Tuning an antibody against a Rieske domain protein

The target is a Rieske domain-containing protein from the Sphingomonadaceae, possibly one domain of a larger chain.

Target sequence: MKRYFPALPVSAFEGDCLRGVEVAGRQILIARVCGEFFGASNICPHAGSPLSMGRLAGTIVQCSLHGIRFRLSDGKVVGAAACGALPVYRTRVKDGIVEVEIPDSVLKKP

The binder is an antibody Fv with a heavy chain (HC) and a light chain (LC), each numbered sequentially.

Starting design: VH: QVQLKESGPGLVAPSQSLSITCTVSGFSLSKAIGNWVRQPPEKGLEWLGMINIFGEAIYNSALKSRLSITKDNSKSQVFLKMNSLQTDDTARYYCAMSLEPDRFDYWGQGTLVTVSA VL: NIMMTQSPSSLAVSAGEKVTMSCKSSQSLYDEDYEENFLAWYQQKPGQSPKLLIYWASNRYSGVPDRFTGSGSGTDFTLTINSVQTEDLAVYYCHQSLNGRTFGGGTKLEIK

Computed backbone of the complex, before any changes:
Amino acid sequence: MKRYFPALPVSAFEGDCLRGVEVAGRQILIARVCGEFFGASNICPHAGSPLSMGRLAGTIVQCSLHGIRFRLSDGKVVGAAACGALPVYRTRVKDGIVEVEIPDSVLKKP
Amino acid sequence: QVQLKESGPGLVAPSQSLSITCTVSGFSLSKAIGNWVRQPPEKGLEWLGMINIFGEAIYNSALKSRLSITKDNSKSQVFLKMNSLQTDDTARYYCAMSLEPDRFDYWGQGTLVTVSA
Amino acid sequence: NIMMTQSPSSLAVSAGEKVTMSCKSSQSLYDEDYEENFLAWYQQKPGQSPKLLIYWASNRYSGVPDRFTGSGSGTDFTLTINSVQTEDLAVYYCHQSLNGRTFGGGTKLEIK
Repeated sequence: MKRYFPALPVSAFEGDCLRGVEVAGRQILIARVCGEFFGASNICPHAGSPLSMGRLAGTIVQCSLHGIRFRLSDGKVVGAAACGALPVYRTRVKDGIVEVEIPDSVLKKP
Repeated sequence: QVQLKESGPGLVAPSQSLSITCTVSGFSLSKAIGNWVRQPPEKGLEWLGMINIFGEAIYNSALKSRLSITKDNSKSQVFLKMNSLQTDDTARYYCAMSLEPDRFDYWGQGTLVTVSA
Repeated sequence: NIMMTQSPSSLAVSAGEKVTMSCKSSQSLYDEDYEENFLAWYQQKPGQSPKLLIYWASNRYSGVPDRFTGSGSGTDFTLTINSVQTEDLAVYYCHQSLNGRTFGGGTKLEIK
């Protein structure tokens, strides 16, 4: 059973940055932070704005629309905003490719 | 029906460069990893390198300084270039395609390259 | 670099006999994220290209007869041919794909 999907080449990341990509029909955020990669939904849980258009500070991503901040290590909201946690996904690098693990439960959602 | 066909020079003089083309039919090269493997006469298989689905190459570290792998998805072709050939580079050169990273699903027939003065 | 060692280098058996051959890696091939060993077996008959037999240490590739069985994990792997047929005359290679790609030296199977 395939557990990891190719998302982006490592070379797509110059320094610490955010990239949005469609993987297996889902909108995925990949962040590079100090040489480490983090994966999450690219859909902000609050209003659906793409997080790849937001700001990255350390492992915190800030949504461009309402400024809600999420920690990429666990998806938790930083601060007192009333919204759900950001879904996060494990990543790895294989053969120069950032791969992301997308659970079957997420792939089956409409 | 999947087919991979290698086309190369046959005979190469020492110190010259080798260029081999692998032409792929029967599936989309854009979704596969392209690999090059060689086999000297009466000897085993040696992996040379690969080009991933994003067009980035990874090489056998022992040969990296002499190798270049590229591809053209629109022509369904993968290319191997190897510099500074010597007689011990005489081998049958195969292209092989991986649909998943853990295996070589499809192999060409290979092309013999002889390095001789 | 991961080194792959196969043994024996060659063997000869009669048709119908059971054959076992070994492949050892210099480091574990088990990937905790995939929960699989990145070990494959290939068959190369005389004058032919290699052909995939086994992937992830124990999974038979499509079209491979069930007399071929892969087993093992970590650093020690085995290919078994339960009842050898005359068409099984070949060199068998193991191959790791965990980090880079490395073939073993091969085991040549001959039929008496």

The site combines two stretches of the target's strands and loops, Lys2 to Pro9 and Arg92 to Ile97. Binder residues always carry HC or LC, and unlabelled residues are the target's. Every structure and binding outcome here is computed, not measured. Each mutant is built on the current lead, initially the starting design.

1. Q: Is HC F54Q + LC E32K + LC Y34F + LC F38G predicted to be less sticky than the current lead? A: Yes, far less. No reliable pose emerges, so the new contacts are unknown. In the lead, HC Phe54 rests on Ala7, Leu8, Pro9 and Ile97, LC Tyr34 on Tyr4 and Arg92, and LC Phe38 on Lys94. Altering all these rings together plausibly costs too much packing.

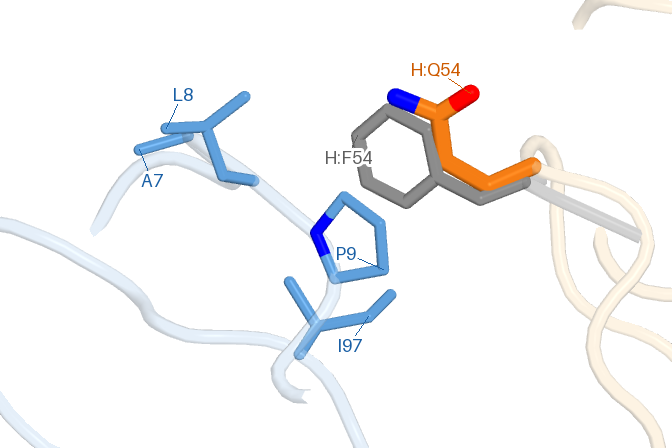
HC F54Q laid onto the lead's pose near Ala7, Leu8, Pro9 and Ile97, with the old side chain gray, the new one orange and target residues blue. In every panel, a dashed line is a polar contact in that particular model; some don't hold up in repeat predictions, and the text doesn't count them.

2. Q: Is HC F54W + LC E35D modelled as a stronger or weaker binder? A: Far weaker. HC Trp54 covers the same hydrophobic patch and adds Pro6, but HC Ile53 loses Pro6 and HC Asn52 loses its hydrogen bond to the Asp95 backbone. The bigger ring may displace its CDR-H2 neighbours. LC position 35 has no stable contact either way.

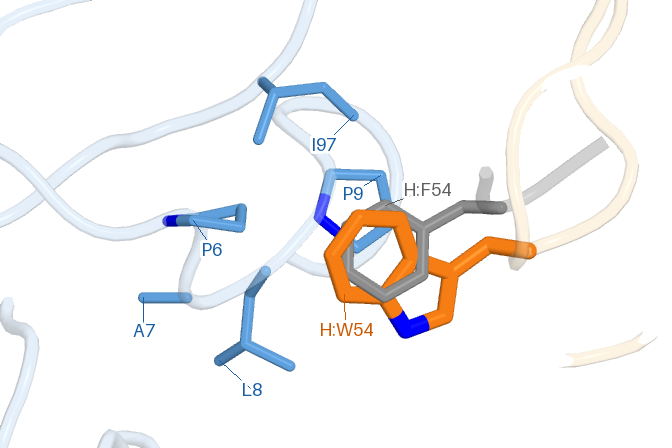
HC F54W with Pro6, Ala7, Leu8, Pro9 and Ile97.

3. Q: For predicted binding, is HC E56L + HC E100W + LC E35Y + LC F38D an improvement or a regression? A: A regression. HC Leu56 trades a hydrogen bond with Ser11 for packing on Gly96, HC Trp100 reaches Arg3, and LC Tyr35 hydrogen-bonds to Arg90. LC Asp38 gives up the ring's contact with Lys94. These mixed changes don't single out a cause.

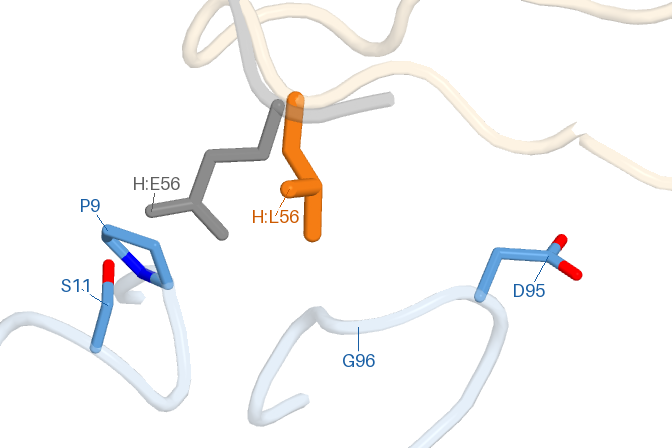
HC E56L with Pro9, Ser11, Asp95 and Gly96.

4. Q: Does HC I58V + LC Y34E lose predicted stickiness? A: Yes, a great deal. HC Val58 still touches Asp95. LC Glu34 gains a salt bridge with Arg92 but abandons Tyr4, which suggests that a charge pair cannot replace the aromatic packing in this part of CDR-L1.

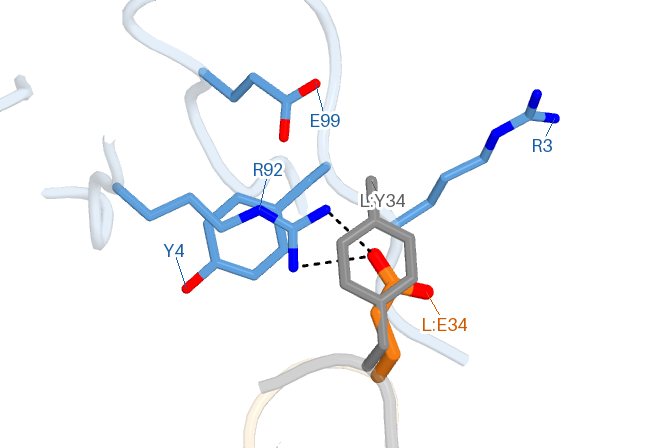
LC Y34E with Arg3, Tyr4, Arg92 and Glu99.

5. Q: Should we expect stronger or weaker binding from HC E56T + LC G100K? A: Stronger, and it becomes the current lead. HC Thr56 drops the Ser11 hydrogen bond and only grazes Pro9 and Ser11, while LC Lys100 in CDR-L3 finds no steady partner. The contacts don't explain the gain, though that hydrogen bond appears dispensable.

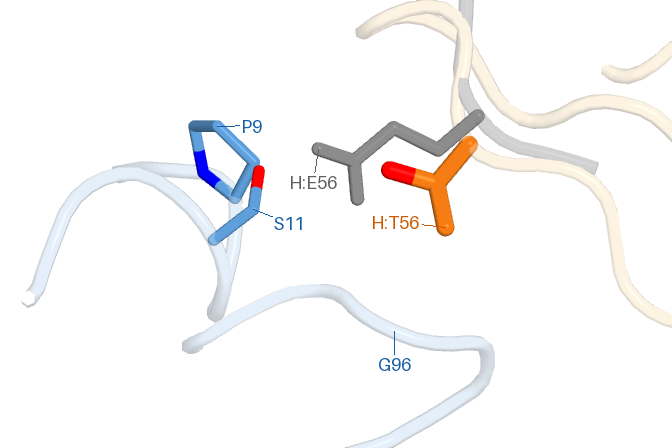
HC E56T with Pro9, Ser11 and Gly96.

6. Q: Is HC I33K + LC F38D a predicted improvement or regression? A: An improvement, and both swaps carry forward. In CDR-H1, HC Ile33 only brushed Asp95, whereas HC Lys33 lies against it and forms a salt bridge. LC Asp38 turns packing on Lys94 into a salt bridge, which it did not do in mutant 3. Matching these adjacent, opposite charges probably helps, though the credit can't be divided.

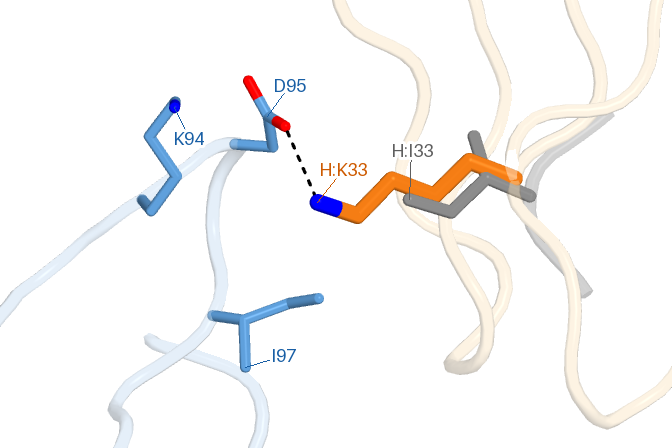
HC I33K with Lys94, Asp95 and Ile97.

7. Q: Is HC K33L + HC E100D modelled as less sticky? A: Yes, less sticky. HC Leu33 cannot pair with Asp95 and hardly reaches it, and the bridge from LC Asp38 to Lys94 also disappears. HC Asp100 moves away from the like-charged Glu99 and pairs with Lys2, apparently without making up the difference.

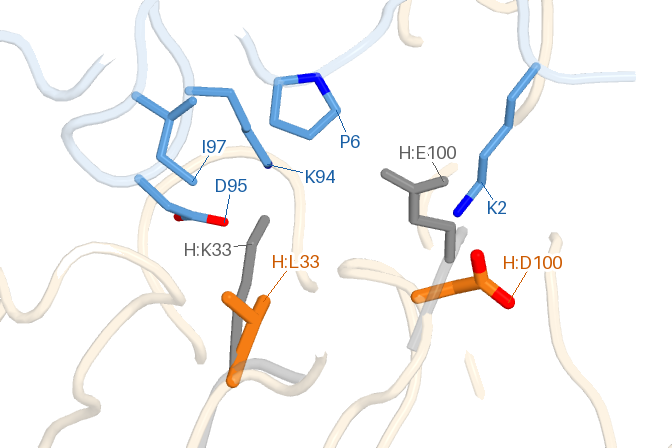
HC K33L + HC E100D with Lys2, Lys94, Asp95 and Glu99's neighbour Ile97.

8. Q: Which describes HC N52D + HC I58V + LC D31W + LC S97G, a stronger or weaker predicted binder? A: Far weaker, with no dependable pose. In the lead, HC Asn52 and HC Ile58 meet Asp95, LC Asp31 pairs with Arg92, and LC Ser97 makes a backbone hydrogen bond with Lys94. Putting an acid near Asp95 while removing one from Arg92 could hurt on both sides.

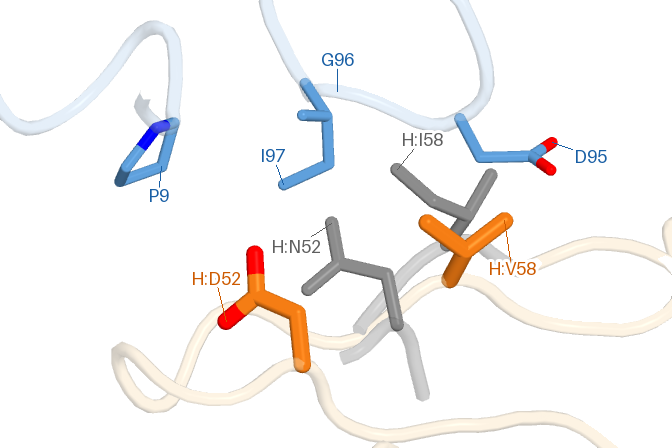
HC N52D + HC I58V with Pro9, Asp95, Gly96 and Ile97.

9. Q: Does HC I53L + LC D33I + LC D38F + LC R101I improve or set back modelled binding? A: It is a large setback. HC Leu53 keeps Pro6, but LC Ile33 loses the Tyr4 hydrogen bond and Arg92 salt bridge. LC Phe38 merely rests on Lys94, and LC Ile101 lets go of Asp95. Hydrophobic side chains seem poor substitutes opposite this charged stretch.

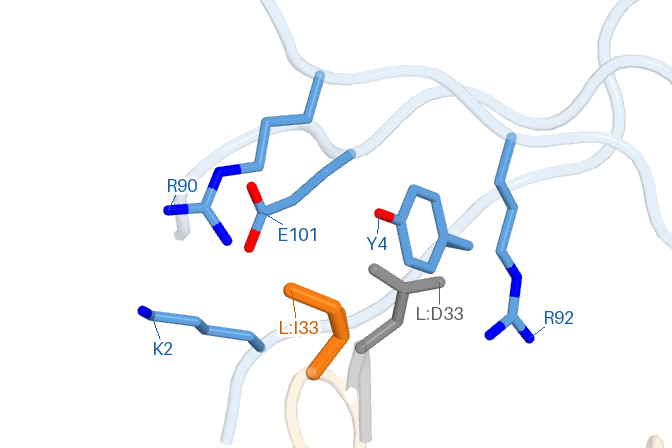
LC D33I with Lys2, Tyr4, Arg90 and Arg92.

10. Q: With HC K33A + HC N52Q, does predicted stickiness fall? A: Yes, it falls. HC Ala33 is too short to reach Asp95, and HC Gln52 keeps Ile97 but misses the Asp95 backbone. Several contacts elsewhere also vanish, hinting that Asp95 helps seat the whole antibody.

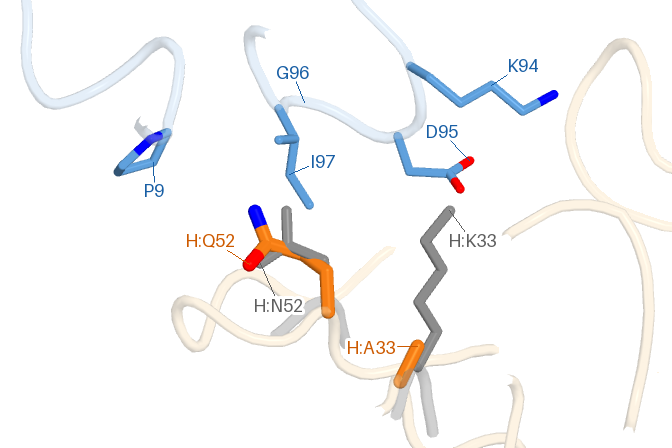
HC K33A + HC N52Q with Lys94, Asp95, Gly96 and Ile97.

11. Q: Is HC K31T + HC A57T + HC E100D + HC R103K computed to bind more strongly or more weakly? A: More strongly, making it the current lead. None of the new side chains holds a steady target contact, and LC Asp38 even loses its Lys94 bridge. Easing the repulsion between HC Glu100 and Glu99 might help, but mutant 7 had that swap too, and the gain stays largely unexplained.

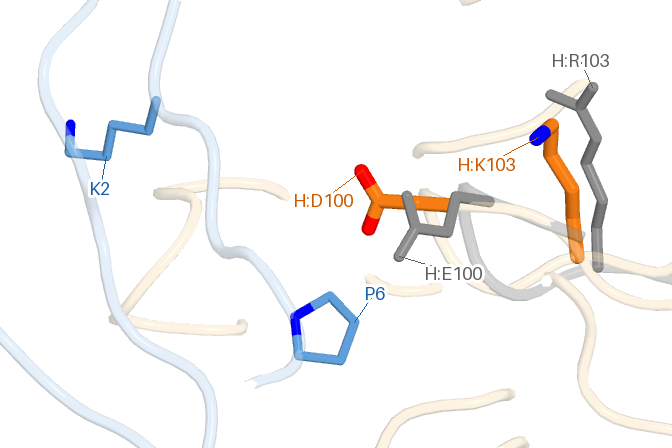
HC E100D + HC R103K with Lys2 and Pro6.

12. Q: Is HC N52Q + LC E35D an improvement or a regression in predicted binding? A: A large regression. HC Gln52 touches Asp95 and Ile97 but again lacks the backbone hydrogen bond. LC Glu35 pairs with Lys2 in this lead, and the shorter LC Asp35 does not. Both swaps preserve the chemical group, so length probably matters.

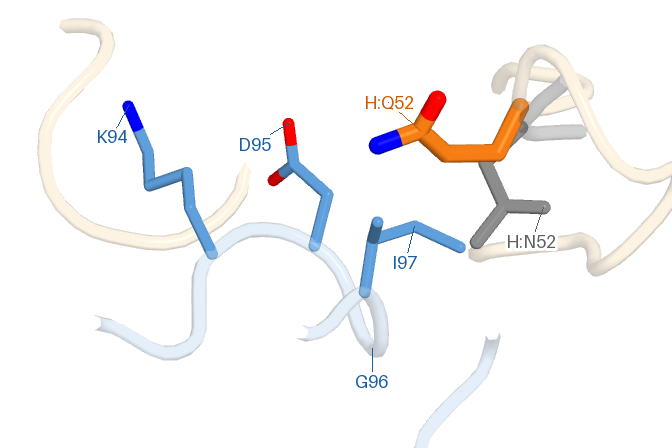
HC N52Q with Lys94, Asp95, Gly96 and Ile97.

13. Q: Is HC K33R + LC L98K expected to be less sticky? A: Yes, much less. HC Arg33 keeps the positive charge but pairs with Glu99 instead of Asp95, and LC Asp33 loses its Arg92 bridge. LC Lys98, like the leucine, only skims Lys94, though it brings a like charge nearby.

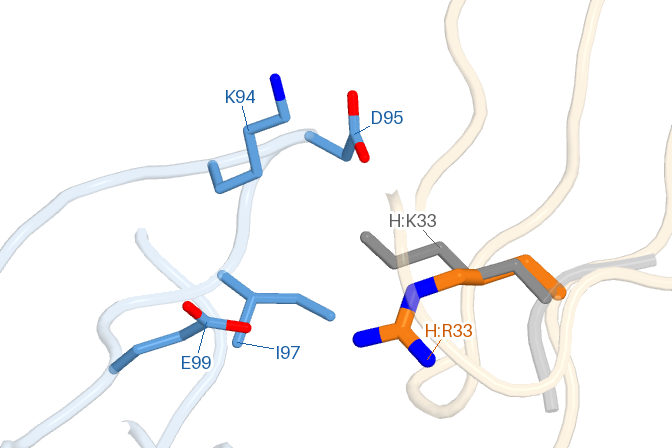
HC K33R with Lys94, Asp95, Ile97 and Glu99.

14. Q: Is HC K33R + LC E35D a stronger or weaker binder in the model? A: A weaker one. HC Arg33 again turns from Asp95 to Glu99, LC Asp35 drops Lys2, and HC Asp102 loses its bridge to Lys94. The repeated switch suggests that charge alone is not enough at HC position 33.

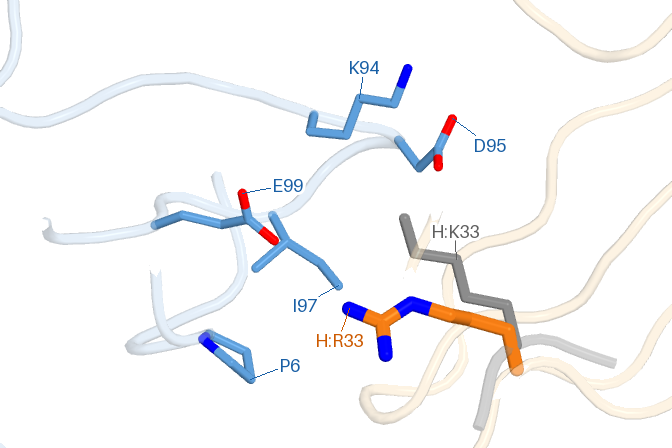
HC K33R with Pro6, Lys94, Asp95, Ile97 and Glu99.

15. Q: Does HC K33Y + LC Y34F bring a predicted improvement or regression? A: A large regression. HC Tyr33 leaves Asp95 for Ile97. LC Phe34 keeps Tyr4 and Arg92, but loses Lys2 and the hydrogen bond to the Tyr4 backbone, plausibly for want of a hydroxyl. Either swap could be responsible.

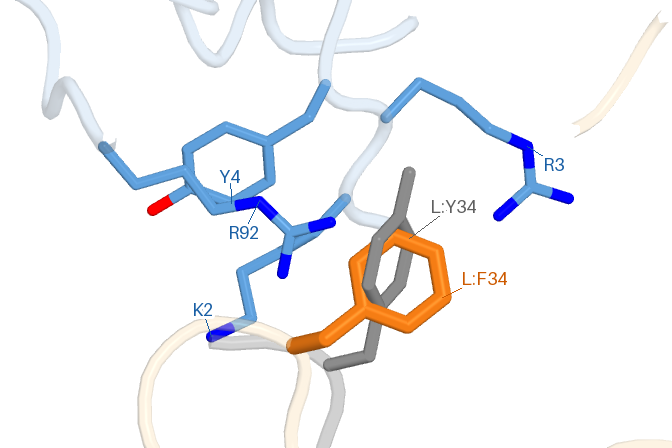
LC Y34F with Lys2, Arg3, Tyr4 and Arg92.

16. Q: Does HC N52K + HC I53T make the binder less sticky in the model? A: Yes, far less, and it finds no convincing pose. Lysine may be too long to reproduce the bond from HC Asn52 to the Asp95 backbone, and threonine offers Pro6 less hydrophobic surface than HC Ile53 does.

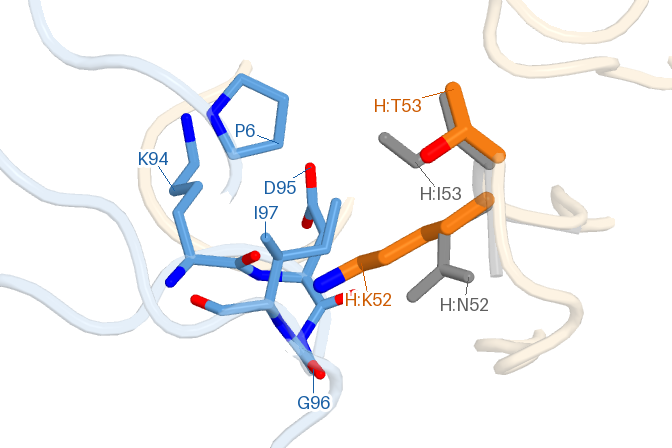
HC N52K + HC I53T laid onto the lead's pose near Pro6, Asp95, Gly96 and Ile97.

The best design is mutant 11, which accumulates HC K31T + I33K + E56T + A57T + E100D + R103K and LC F38D + G100K. It is predicted to bind far better than the start, with a confidently modelled interface.

Final design: VH: QVQLKESGPGLVAPSQSLSITCTVSGFSLSTAKGNWVRQPPEKGLEWLGMINIFGTTIYNSALKSRLSITKDNSKSQVFLKMNSLQTDDTARYYCAMSLDPDKFDYWGQGTLVTVSA VL: NIMMTQSPSSLAVSAGEKVTMSCKSSQSLYDEDYEENDLAWYQQKPGQSPKLLIYWASNRYSGVPDRFTGSGSGTDFTLTINSVQTEDLAVYYCHQSLNKRTFGGGTKLEIK

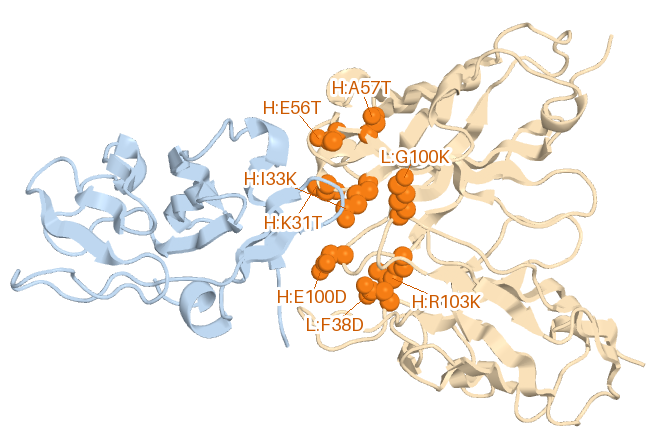
The final complex, with the target pale blue, the binder pale orange and side chains that differ from the start as orange spheres.

So what does this target want? Every mutant combines swaps, so the lessons rest on recurring patterns. Around Asp95, the predictions favor lysine at HC 33 and arginine at LC 101 for salt bridges, asparagine at HC 52 for the backbone hydrogen bond, and packing from HC Met50 and HC Ile58. Over Pro6 to Pro9 and Ile97, they favor the hydrophobic pair HC Ile53 and HC Phe54.

On the basic side, they favor acids: LC Asp31 and LC Asp33 for Arg92, LC Glu35 for Lys2, and HC Asp102 for Lys94, which LC Ser97 also holds through a backbone hydrogen bond. LC Asp38 stays in the design, but its Lys94 bridge comes and goes. LC Tyr34 supplies both a ring and a hydrogen bond at Tyr4.

The models argue against trading these charges for hydrophobic groups, and against assuming that similar residues are interchangeable. Arginine for HC Lys33, glutamine for HC Asn52, tryptophan for HC Phe54, phenylalanine for LC Tyr34 and aspartate for LC Glu35 appear only in mutants predicted to bind more weakly.